# Redesigning a minibinder against a protein-tyrosine-phosphatase from Polyangiaceae

The target is a protein-tyrosine-phosphatase from Polyangiaceae.

Target sequence: MSELENFSFVLPGELAGMAYPHAPRAVEELVELGFRSMVSLSRRAPSPHALGSLVHLHCPLADFTRIPSVDLLRAVAFLERAPRPAVVHGEGGIGRTGVVLACRLVALGRSSTEAIHEVRRARPGSIDDPELEASVEEFELFYRSGREPSTSAPFNFAPASPLDRVVHGAERPGFGMALWSASGIRSSVVAPPGAAQHPDPSDAPVEAWLGFMARQGMREVLCLLDEGELALHRVPLLGRYQREFLRVTHVPLEGGAIPSPDALERALAALRRAEAGGAPIVVHCASGAGRAAVVLAAWLRARHGLAPDAAIGVIRDHARHFGARREPLKAGPAARDLLASVPARG

Starting binder, 88 residues: MTRKQITKYLKKQFKSFGLSKKELKKLVDSFIKFIKRLDPDFVSPYDEDDILFIDDDDDDEEDIRYLNMFLFHFILYPDPDVFDILFK

This is the structural model for those sequences.
Amino acid sequence: MSELENFSFVLPGELAGMAYPHAPRAVEELVELGFRSMVSLSRRAPSPHALGSLVHLHCPLADFTRIPSVDLLRAVAFLERAPRPAVVHGEGGIGRTGVVLACRLVALGRSSTEAIHEVRRARPGSIDDPELEASVEEFELFYRSGREPSTSAPFNFAPASPLDRVVHGAERPGFGMALWSASGIRSSVVAPPGAAQHPDPSDAPVEAWLGFMARQGMREVLCLLDEGELALHRVPLLGRYQREFLRVTHVPLEGGAIPSPDALERALAALRRAEAGGAPIVVHCASGAGRAAVVLAAWLRARHGLAPDAAIGVIRDHARHFGARREPLKAGPAARDLLASVPARG
Amino acid sequence: MTRKQITKYLKKQFKSFGLSKKELKKLVDSFIKFIKRLDPDFVSPYDEDDILFIDDDDDDEEDIRYLNMFLFHFILYPDPDVFDILFK
């Protein structure tokens, strides 16, 4: 007689749900069935002794309320790394359990609607409250936002202004995807048998960015990343640019700080050279919203004679028109003083 | 965004984790360090008066989208210093 209450797979051989393992031998039965990991969603988890060799997460979730997406991501992130098969339990194995199982399916590519449907098919009566349904829906939006670009404009790319066709802004390569090496973290959870080695963070994000810039007609690049930022890229970024762009200019600007007048002048000189050569140029920092925006506003000041507040406004508005984001005052109001010091058409 | 604003965001997001003050501080320090590695323009160097710089309430939604993206990756690729806080 099985000691596993309300037990069923949602993903055969991979992921199951159940009620709280009350019976003294329930965990032993799970191990005999080949289970390698467990997530406990109840206020109390089984004792460490009872859990034996299972890799375990205790992720207590409140009953009868909307479940925060961060708590669901915690459980999903564990399940992504944990050895399989994995089992998730709460008290009855219906509400909170159903939500976590559905959110794992969302992480695997299902919509929230599809995930809820699959869980209910495998586990009748699951996710039996509108707040629980909303938790899965909200998690899908949260999960997608973490994997999608921060701006509707690809790579936060847009022309600086309507005043010329030369100067553009963008984010750096790989911004919308975390730099894989930036955290320095390897999972301590033993990889499941047969799991492919994840490749190192690859050239793919850099290749996609370079391909996009070429398709937009960009001939030159002005890179504003400081040396610390460049060191985080596994690919020597400036060297890759030199293979693809007619001209590569590097003016390192400290992030979060107001650029020095000398650094700003070196940036403006690069933009003047691009214009003189008839070569469209993309200016980028990390997100394309801060340091790049200051340089673009300075360009409008120097080349097009706009007053400081007009230049700031045009940069913001033109970016927004394209679904991009620029904030010349990101580092603070002292950026306005820097922009005021730029000689207009001088 | 200021450290104070980011701390408020993280307190809200991790409310259910039952974090001690020491654990929360460690989490905030690690998260800010993580953000600065990805986008140093995002974190203001000024703690107390930075709210006076932000006049655009619409930009608060965009800042939250960036924070969600940063938090998403922070949980998926946790720094060893905070791994036990996140997955205890």
């Amino acid at each position: 007689m099985s000691e596993l209450e309300n037990f069923s797979f949602v993903l055969p051989g991979e992921l199951a749900g159940m009620a709280y393992p009350h019976a003294p031998r329930a965990v032993e039965e799970l191990v005999e069935l080949g289970f390698r990991s467990m997530v406990s969603l109840s206020r109390r988890a089984p004792s460490p002794h009872a859990l034996g060799s299972l890799v375990h997460l205790h992720c207590p979730l409140a009953d009868f309320t909307r479940i925060p997406s961060v708590d669901l991501l915690r459980a999903v992130a564990f399940l992504e790394r944990a050895p399989r098969p994995a089992v998730v339990h709460g008290e009855g194995g219906i509400g909170r359990t159903g939500v976590v199982l559905a959110c794992r399916l969302v992480a695997l590519g299902r919509s929230s609607t599809e995930a809820i449907h699959e869980v209910r098919r495998a586990r009748p009566g699951s996710i039996d409250d509108p707040e629980l349904e909303a938790s899965v829906e909200e998690f899908e939006l949260f999960y997608r936002s973490g994997r999608e670009p921060s701006t509707s404009a690809p790579f936060n790319f847009a022309p600086a202004s309507p005043l010329d066709r030369v100067v553009h802004g963008a984010e750096r390569p790989g911004f919308g995807m975390a730099l894989w090496s930036a955290s320095g973290i390897r999972s301590s959870v033993v990889a499941p048998p047969g799991a492919a080695q994840h490749p190192d963070p690859s050239d793919a994000p850099v290749e996609a960015w370079l391909g996009f810039m070429a398709r937009q007609g960009m001939r030159e690049v002005l890179c504003l990343l400081d040396e610390g930022e460049l060191a985080l890229h596994r690919v020597p970024l400036l060297g890759r640019y030199q293979r693809e762009f007619l001209r590569v200019t590097h003016v390192p600007l400290e992030g979060g700080a107001i650029p020095s007048p000398d650094a700003l002048e070196r940036a403006l000189a690069a933009l003047r050279r691009a214009e003189a050569g008839g070569a469209p140029i993309v200016v980028h920092c990390a997100s394309g919203a801060g340091r790049a925006a200051v340089v673009l506003a300075a360009w409008l000041r120097a080349r097009h004679g706009l007053a400081p507040d007009a230049a700031i406004g045009v940069i913001r508005d033109h970016a927004r028109h394209f679904g991009a984001r620029r904030e010349p005052l990101k580092a603070g109001p002292a950026a306005r003083d820097l922009l005021a010091s730029v000689p207009a058409r001088g | 965004m200021t450290r104070k604003q980011i701390t408020k965001y993280l307190k809200k997001q991790f409310k259910s984790f039952g974090l001690s003050k020491k654990e929360l501080k460690k989490l905030v320090d690690s998260f800010i360090k993580f953000i600065k590695r990805l986008d140093p323009d995002f974190v203001s160097p000024y703690d107390e008066d930075d709210i006076l710089f932000i006049d655009d309430d619409d930009d608060d939604e965009e800042d939250i989208r960036y924070l969600n993206m940063f938090l998403f990756h922070f949980i998926l690729y946790p720094d060893p210093d905070v791994f036990d806080i996140l997955f205890k």

The structures and binding outcomes described here are all computed, the outcomes being estimated from predicted interfaces, and nothing has been measured in the laboratory.

## Trial 1: Glu62→Val + His73→Ser

Both positions lie on the binder's third helix. In the starting design, Glu62 rests against the target's Arg325, and His73 sits against the target's Ala178. The two swaps shorten both side chains and remove the acid at 62.

The double swap comes out behind in the prediction, so the starting design remains the running best. Val62 still touches Arg325 but has no charge to offer it, while Ser73 now meets Leu179. Farther away, binder Asp63 loses its salt bridge to Lys330, and the backbone of Leu38 loses its hydrogen bond to Arg172. The missing charge at 62 may contribute, but the contacts don't settle which swap is costly.

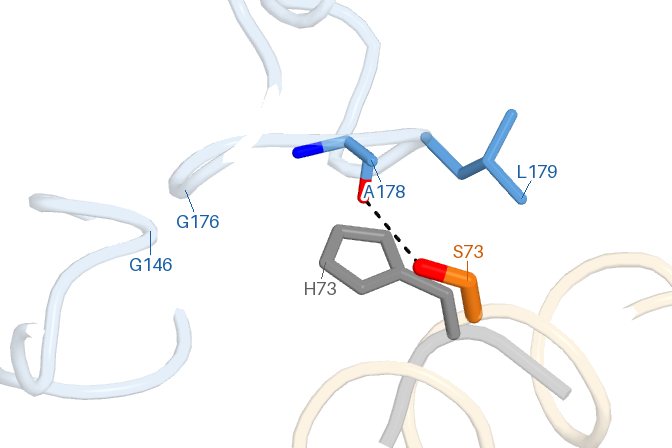
Close-up of His73→Ser with target residues Gly146, Gly176, Ala178 and Leu179; the old side chain is gray, the new one orange and the target blue. Dashes in these pictures mark polar contacts in a single prediction; the discussion ignores those that don't recur across predictions.

## Trial 2: Phe53→Met + Met69→Thr + His73→Gln

Phe53, in a loop, lies against the target's Gly332 and Pro333. On helix 3, Met69 contacts Phe175 and His73 contacts Ala178. One aromatic residue becomes flexible and aliphatic, and two helix positions become uncharged and polar.

Predicted binding is essentially unchanged, and the running best stays in place. Met53 has no lasting partner on the target, and Thr69 makes only glancing contact with Ser145, Gly146 and Met177. Gln73, however, hydrogen-bonds to the backbone of Met177. That polar contact may offset some of the lost greasy surface.

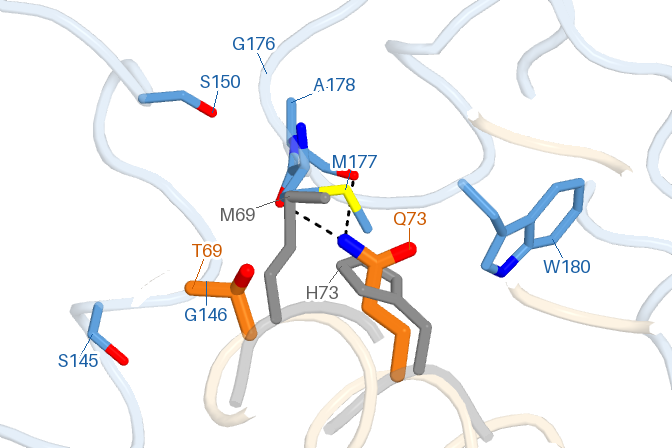
Close-up of His73→Gln and Met69→Thr, with target residues including Ser145, Gly146, Met177, Ala178 and Trp180.

## Trial 3: Asn68→Asp + His73→Asn

Asn68, on helix 3, sits against the target's Phe142, and His73 is again in contact with Ala178. The first swap adds a negative charge with little change in size. The second replaces an imidazole ring with a short amide.

This pair is superior by the score, and both swaps are carried forward. Asp68 keeps only a light touch on Phe142. Asn73 lies against the target's Trp180 and hydrogen-bonds to it, an interaction His73 did not make in the model. That new bond is a reasonable explanation for the gain, though the trial does not separate the two swaps.

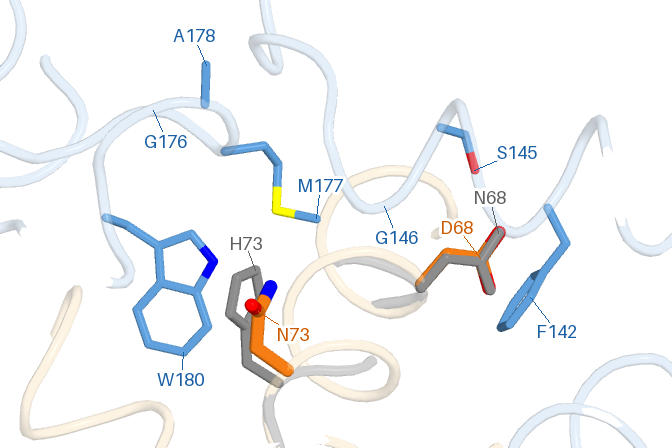
Close-up of His73→Asn and Asn68→Asp, with target residues including Phe142, Gly146, Ala178 and Trp180.

## Trial 4: Phe17→Trp + Leu38→Ile

Phe17, in the loop after helix 1, covers the target's Val70, Asp71 and Arg74. Leu38, on helix 2, hydrogen-bonds to Arg172 through its backbone. The swaps exchange one aromatic side chain for a larger one and one aliphatic side chain for its branched isomer.

The new version is expected to be a stronger binder than the running best and replaces it. Trp17 stays against Val70 and Arg74 and gains a hydrogen bond to Asp71, which a phenylalanine side chain cannot make. Ile38 keeps the backbone bond and now also lies against Phe175. Either change could plausibly help, and their shares are unknown.

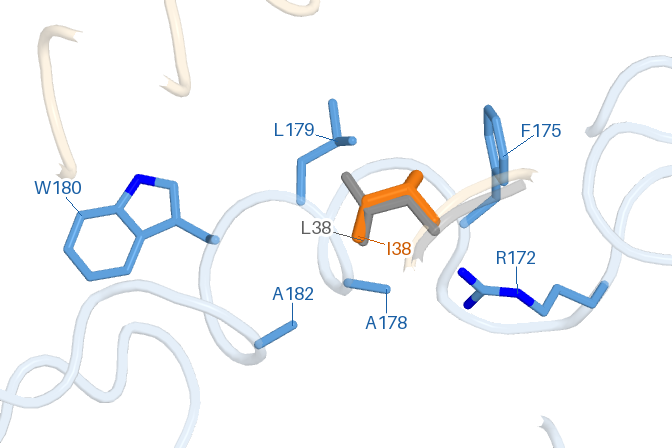
Close-up of Leu38→Ile, with target residues including Arg172, Phe175, Leu179 and Trp180.

## Trial 5: Glu62→Asp + Tyr77→Phe

In the running best, Glu62 both touches Arg325 and forms a salt bridge with it. Tyr77, in the loop after helix 3, hydrogen-bonds to the target's Trp180. One swap shortens an acid, and the other removes a hydroxyl.

The prediction puts this design level with the running best, which is kept. Asp62 remains against Arg325 and hydrogen-bonds to it through its backbone, but the salt bridge is gone. Phe77 cannot replace the lost hydrogen bond and only skims its surroundings, among them Arg81, Trp180 and Pro192. The bond from Tyr77 therefore seems to add little, unless the other swap hides its loss.

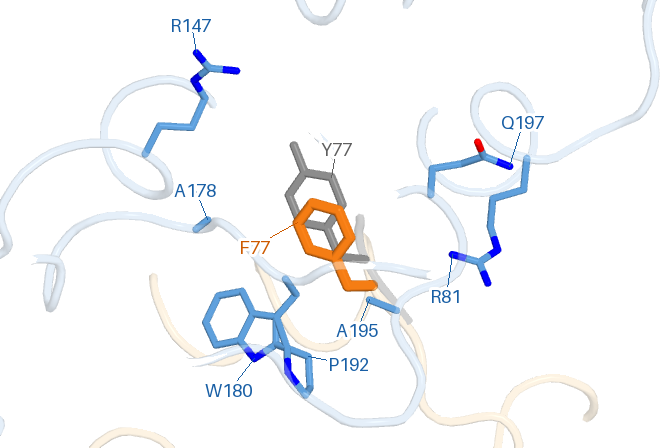
Close-up of Tyr77→Phe, with target residues including Arg81, Trp180, Pro192 and Gln197.

## Trial 6: Leu76→Arg + Asp79→Pro

Leu76, near the end of helix 3, lies against the target's Ala77, and its backbone hydrogen-bonds to Arg81. Asp79, in the following loop, has no settled contact with the target. The swaps bring a long positive side chain to 76 and a rigid proline to 79.

The pair is predicted to be tolerated, with no real gain or loss, and is not carried forward. Arg76 forms a salt bridge with Glu80 and a hydrogen bond to Tyr143 while keeping the backbone bond. Pro79 touches nothing lasting. Opposite charges account for the Glu80 pairing, but the contacts don't show why it brings no benefit here.

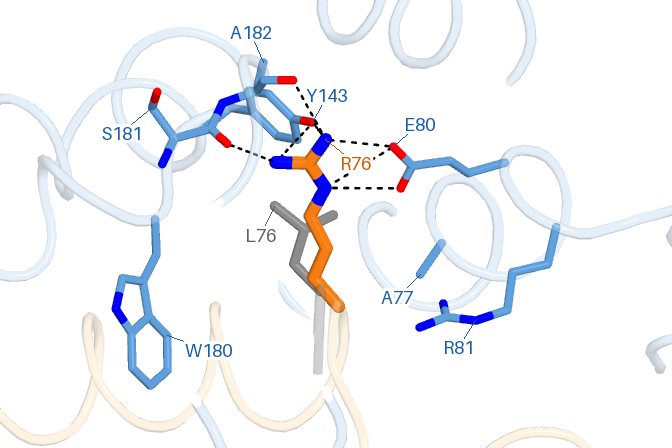
Close-up of Leu76→Arg, with target residues including Ala77, Glu80, Arg81 and Tyr143.

## Trial 7: Leu76→Glu + Ile85→Val

Leu76 is still the residue in place, with its contact to Ala77 and its backbone bond to Arg81. Ile85, on helix 4, just grazes the target's Arg74. This time position 76 receives a negative charge, and 85 loses a little bulk.

Predicted binding again stays about the same, and the running best does not change. Glu76 hydrogen-bonds to Tyr143 and retains the backbone bond, but it sits close to Glu80, which has the same charge. Val85 grazes Arg74 much as isoleucine did. Repulsion from Glu80 may cancel what the bond to Tyr143 provides.

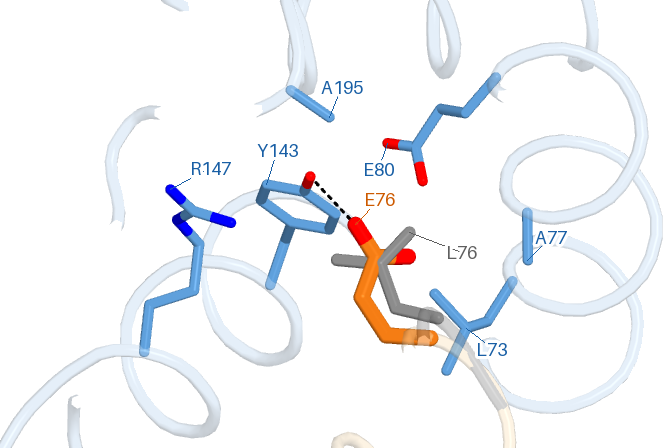
Close-up of Leu76→Glu, with target residues including Ala77, Glu80, Tyr143 and Arg147.

## Trial 8: Tyr66→Asp + Phe72→Val + Leu76→Arg

All three positions are on helix 3. Tyr66 lies against the target's Ser150 and hydrogen-bonds to it. Phe72 covers Leu73, Phe142, Tyr143, Gly146 and Arg147. Leu76 has the contacts already described. The swaps remove two aromatic rings and introduce one negative and one positive charge.

By the score this triple swap is superior, and all three changes enter the running best. Asp66 forms a salt bridge with Arg325. Val72, though smaller, loses only the contact with Arg147. Arg76 pairs with Glu80, and both touches and hydrogen-bonds to Tyr143, despite having the like-charged Arg147 nearby. The two new pairings of opposite charge are a likely source of the gain, but no single swap can claim it.

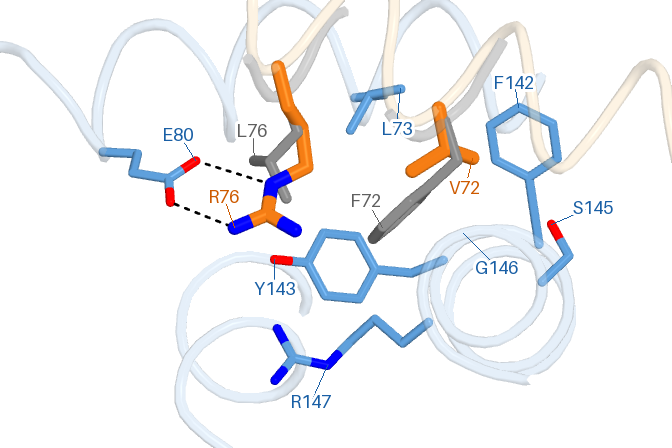
Close-up of Phe72→Val and Leu76→Arg, with target residues including Leu73, Glu80, Phe142, Tyr143 and Arg147.

## Trial 9: Ile38→Met + Glu62→Met

In the running best, Ile38 lies against the target's Phe175 and Trp180 and keeps its backbone bond to Arg172. Glu62 touches Arg325 and forms a salt bridge with it. Both become methionine, which is flexible and uncharged.

The result is a tie in the prediction, so neither swap is adopted. Met38 retains the backbone bond but not the side-chain contacts. Met62 still covers Arg325, without the charge. Meanwhile binder Asp59 forms its own salt bridge with Arg325, which may make up for the lost acid at 62.

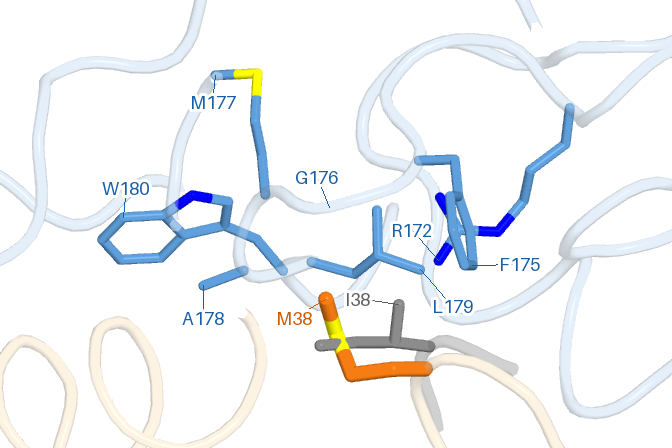
Close-up of Ile38→Met, with target residues including Arg172, Phe175, Leu179 and Trp180.

## Trial 10: Arg65→Ser + Phe83→Gln

Arg65, on helix 3, lightly brushes the target's Pro149 and Ser150. Phe83, on helix 4, sits against Val189. Both swaps give smaller or more polar side chains.

Together they are predicted to be tolerated, and the running best stands. Neither Ser65 nor Gln83 holds a lasting contact with the target. The original contacts at these positions probably contribute little to the predicted binding.

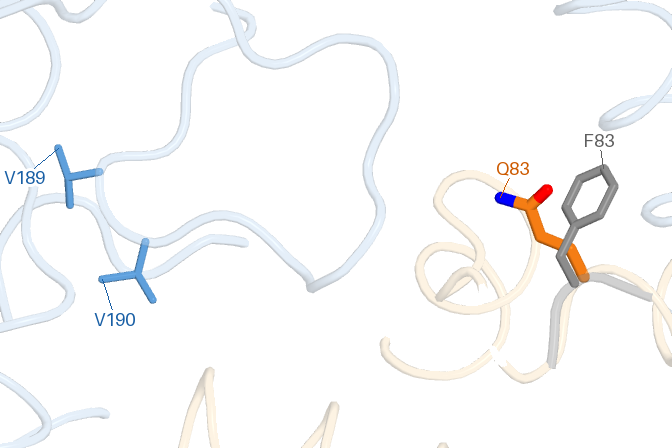
Close-up of Phe83→Gln with target residues Val189 and Val190.

## Trial 11: Glu62→Phe + Asp68→Asn

Glu62 is in its salt bridge with Arg325, and Asp68 rests against Phe142. The first swap trades charge for an aromatic ring. The second restores the starting residue at 68.

No meaningful difference appears in predicted binding, and the design is not carried forward. Phe62 remains against Arg325 without a salt bridge, and Asn68 occupies the same place against Phe142. Contact between the ring and the arginine side chain may partly stand in for the lost charge pairing.

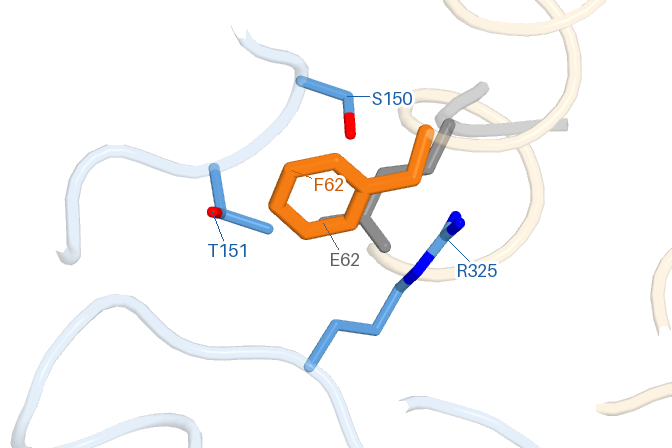
Close-up of Glu62→Phe with target residues Ser150, Thr151 and Arg325.

## Trial 12: Pro45→Gln + Asp63→Thr

Pro45, in the loop before helix 3, touches the target's Gly256. Asp63, on helix 3, forms salt bridges with Arg325 and Lys330. A rigid residue becomes a polar, flexible one, and an acid becomes neutral.

The score barely separates this design from the running best, which is retained. Gln45 hydrogen-bonds to the backbone of Gly255, forms a backbone-to-backbone bond with Gly256 and also reaches Ala257. Thr63 finds no stable partner. The new hydrogen bonds around 45 may compensate for the two lost salt bridges.

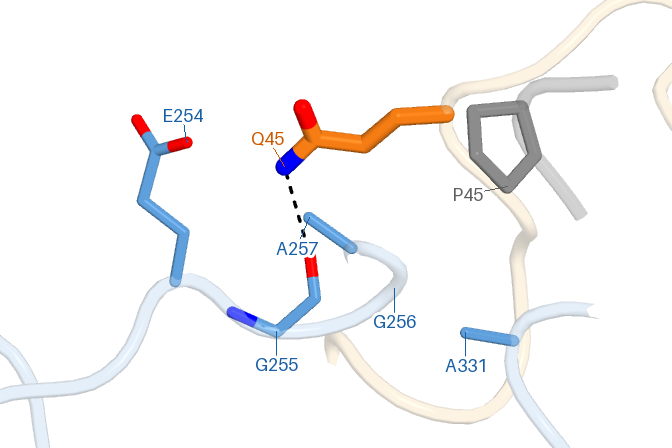
Close-up of Pro45→Gln, with target residues including Gly255, Gly256, Ala257 and Ala331.

## Trial 13: Tyr9→Phe + Leu86→Trp + Lys88→Ala

Tyr9, on helix 1, skims the target's Phe142. Leu86, on helix 4, hydrogen-bonds to Arg74 through its backbone, and Lys88, at the chain's end, has a slight contact with the same arginine. The largest change is the bulky ring at 86.

The triple swap is expected to be a weaker binder, and none of it is kept. Phe9 loses its light contact, while Trp86 keeps its backbone bond and Ala88 its faint touch. Nearby, binder Phe87 no longer reaches Leu57, and Arg76 loses its hydrogen bond to Tyr143. The bulk of Trp86 may disturb its surroundings, though the trial does not isolate it.

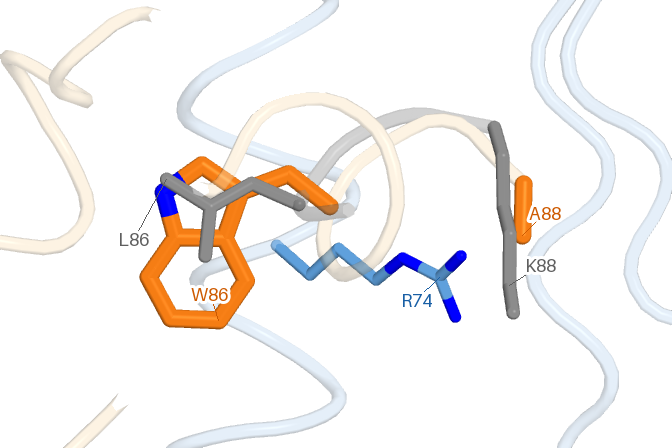
Close-up of Leu86→Trp and Lys88→Ala with target residue Arg74.

## Trial 14: Phe83→Ile + Leu86→Arg

Phe83 again starts against Val189, and Leu86 again holds Arg74 through its backbone. Here 83 becomes a smaller aliphatic residue, and 86 gains a positive charge.

This combination is predicted to be damaging, and the running best survives. Ile83 loses its hold on Val189. Arg86 keeps the backbone bond, but neighboring Phe87 gives up its contacts with Leu57, Arg74 and Ala77. Placing a positive charge near Arg74 is a plausible cause, although the swap at 83 cannot be excluded.

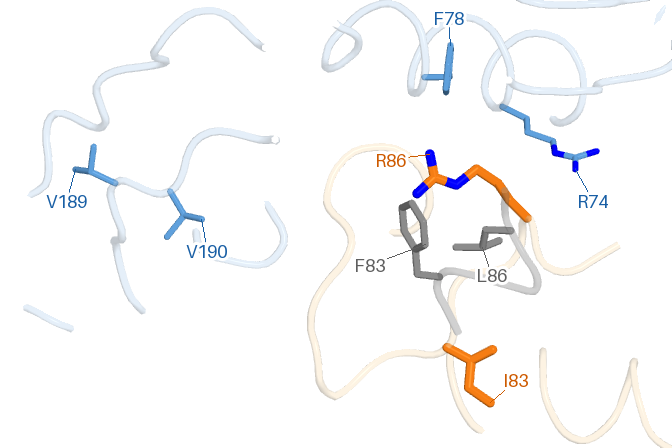
Close-up of Leu86→Arg and Phe83→Ile with target residues Arg74, Phe78, Val189 and Val190.

## Trial 15: Arg37→Leu + Lys88→Arg

Arg37, on helix 2, lightly touches the target's Trp180, Ile185 and Leu232. Lys88 has its slight contact with Arg74. One swap replaces charge with a greasy side chain, and the other keeps the charge but changes its shape.

Predicted binding is unchanged, and neither swap is taken up. Leu37 settles against Leu232, a sensible match of two apolar side chains. Arg88 sits near Arg74, where like charges should repel. These effects may cancel.

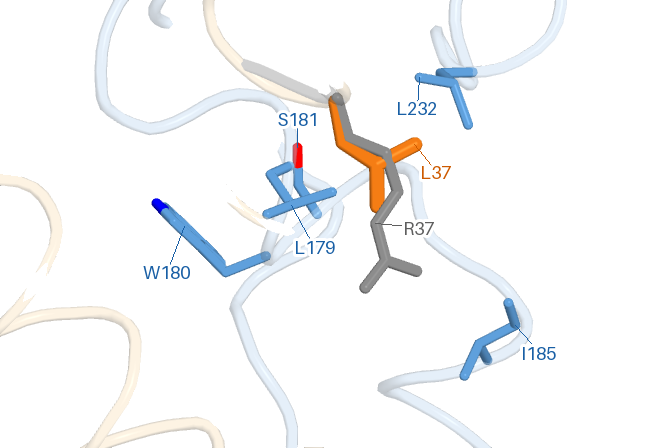
Close-up of Arg37→Leu, with target residues including Trp180, Ile185 and Leu232.

## The overall best design

The best design is the one formed in trial 8. It differs from the start by Phe17→Trp, Leu38→Ile, Tyr66→Asp, Asn68→Asp, Phe72→Val, His73→Asn and Leu76→Arg. Its predicted advantage over the starting design is large.

Final binder sequence: MTRKQITKYLKKQFKSWGLSKKELKKLVDSFIKFIKRIDPDFVSPYDEDDILFIDDDDDDEEDIRDLDMFLVNFIRYPDPDVFDILFK

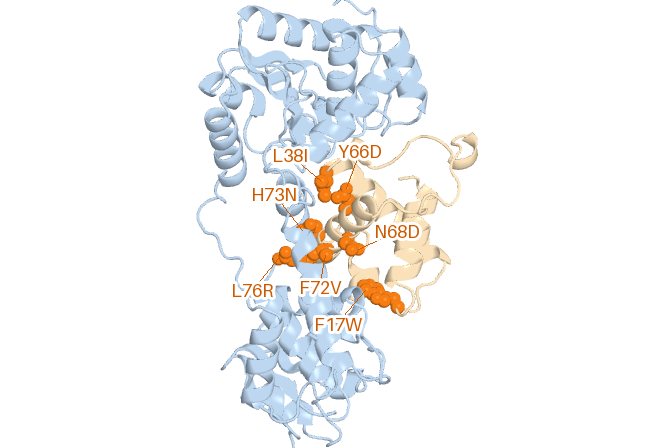
The whole final complex, with the target pale blue, the binder pale orange and the side chains that differ from the start shown as orange spheres.

## What this target wants from a binder

The predictions favor acids facing the target's basic patches. Binder Asp41 pairs with Arg291, and Asp39 hydrogen-bonds to Ser287. Neither was varied, so their importance is inferred from contacts alone. On helix 3, Glu62, Asp63 and Asp66 surround Arg325, with Asp63 also reaching Lys330. This cluster seems to tolerate some loss: neutral residues at 62 or 63 leave the prediction level in several combinations, although Val62 appears in a losing pair.

Farther along helix 3, the favored side chains are a compact apolar one at 72, against Leu73, Phe142 and Tyr143, and a small polar one at 73. Asn73 arrives with a gain and in the final model bonds to the backbone of Gly146. Gln73 is neutral in company, and Ser73 belongs to a losing pair. Position 76 suits a long positive side chain that can meet Glu80 and Tyr143, but Arg76 is neutral beside Pro79 and appears in a gain only with Asp66 and Val72.

Around Val70, Asp71 and Arg74, the predictions favor an aromatic residue that can also hydrogen-bond, as Trp17 does. Ile38 suits the apolar surface of Phe175 and Trp180, though methionine there costs nothing visible when paired with Met62. On helix 4, Phe87 fills a pocket lined by Leu57, Arg74, Ala77 and Phe78.

The clearest caution concerns position 86, where bulky Trp and positively charged Arg both appear in losing combinations that also weaken the contacts of Phe87. Keeping leucine there is the safer choice. It also seems wise to avoid an acid facing Glu80 or extra positive charge beside Arg74. Positions 37, 65 and 88 look peripheral, and swaps there are better used for fine adjustment than for large gains.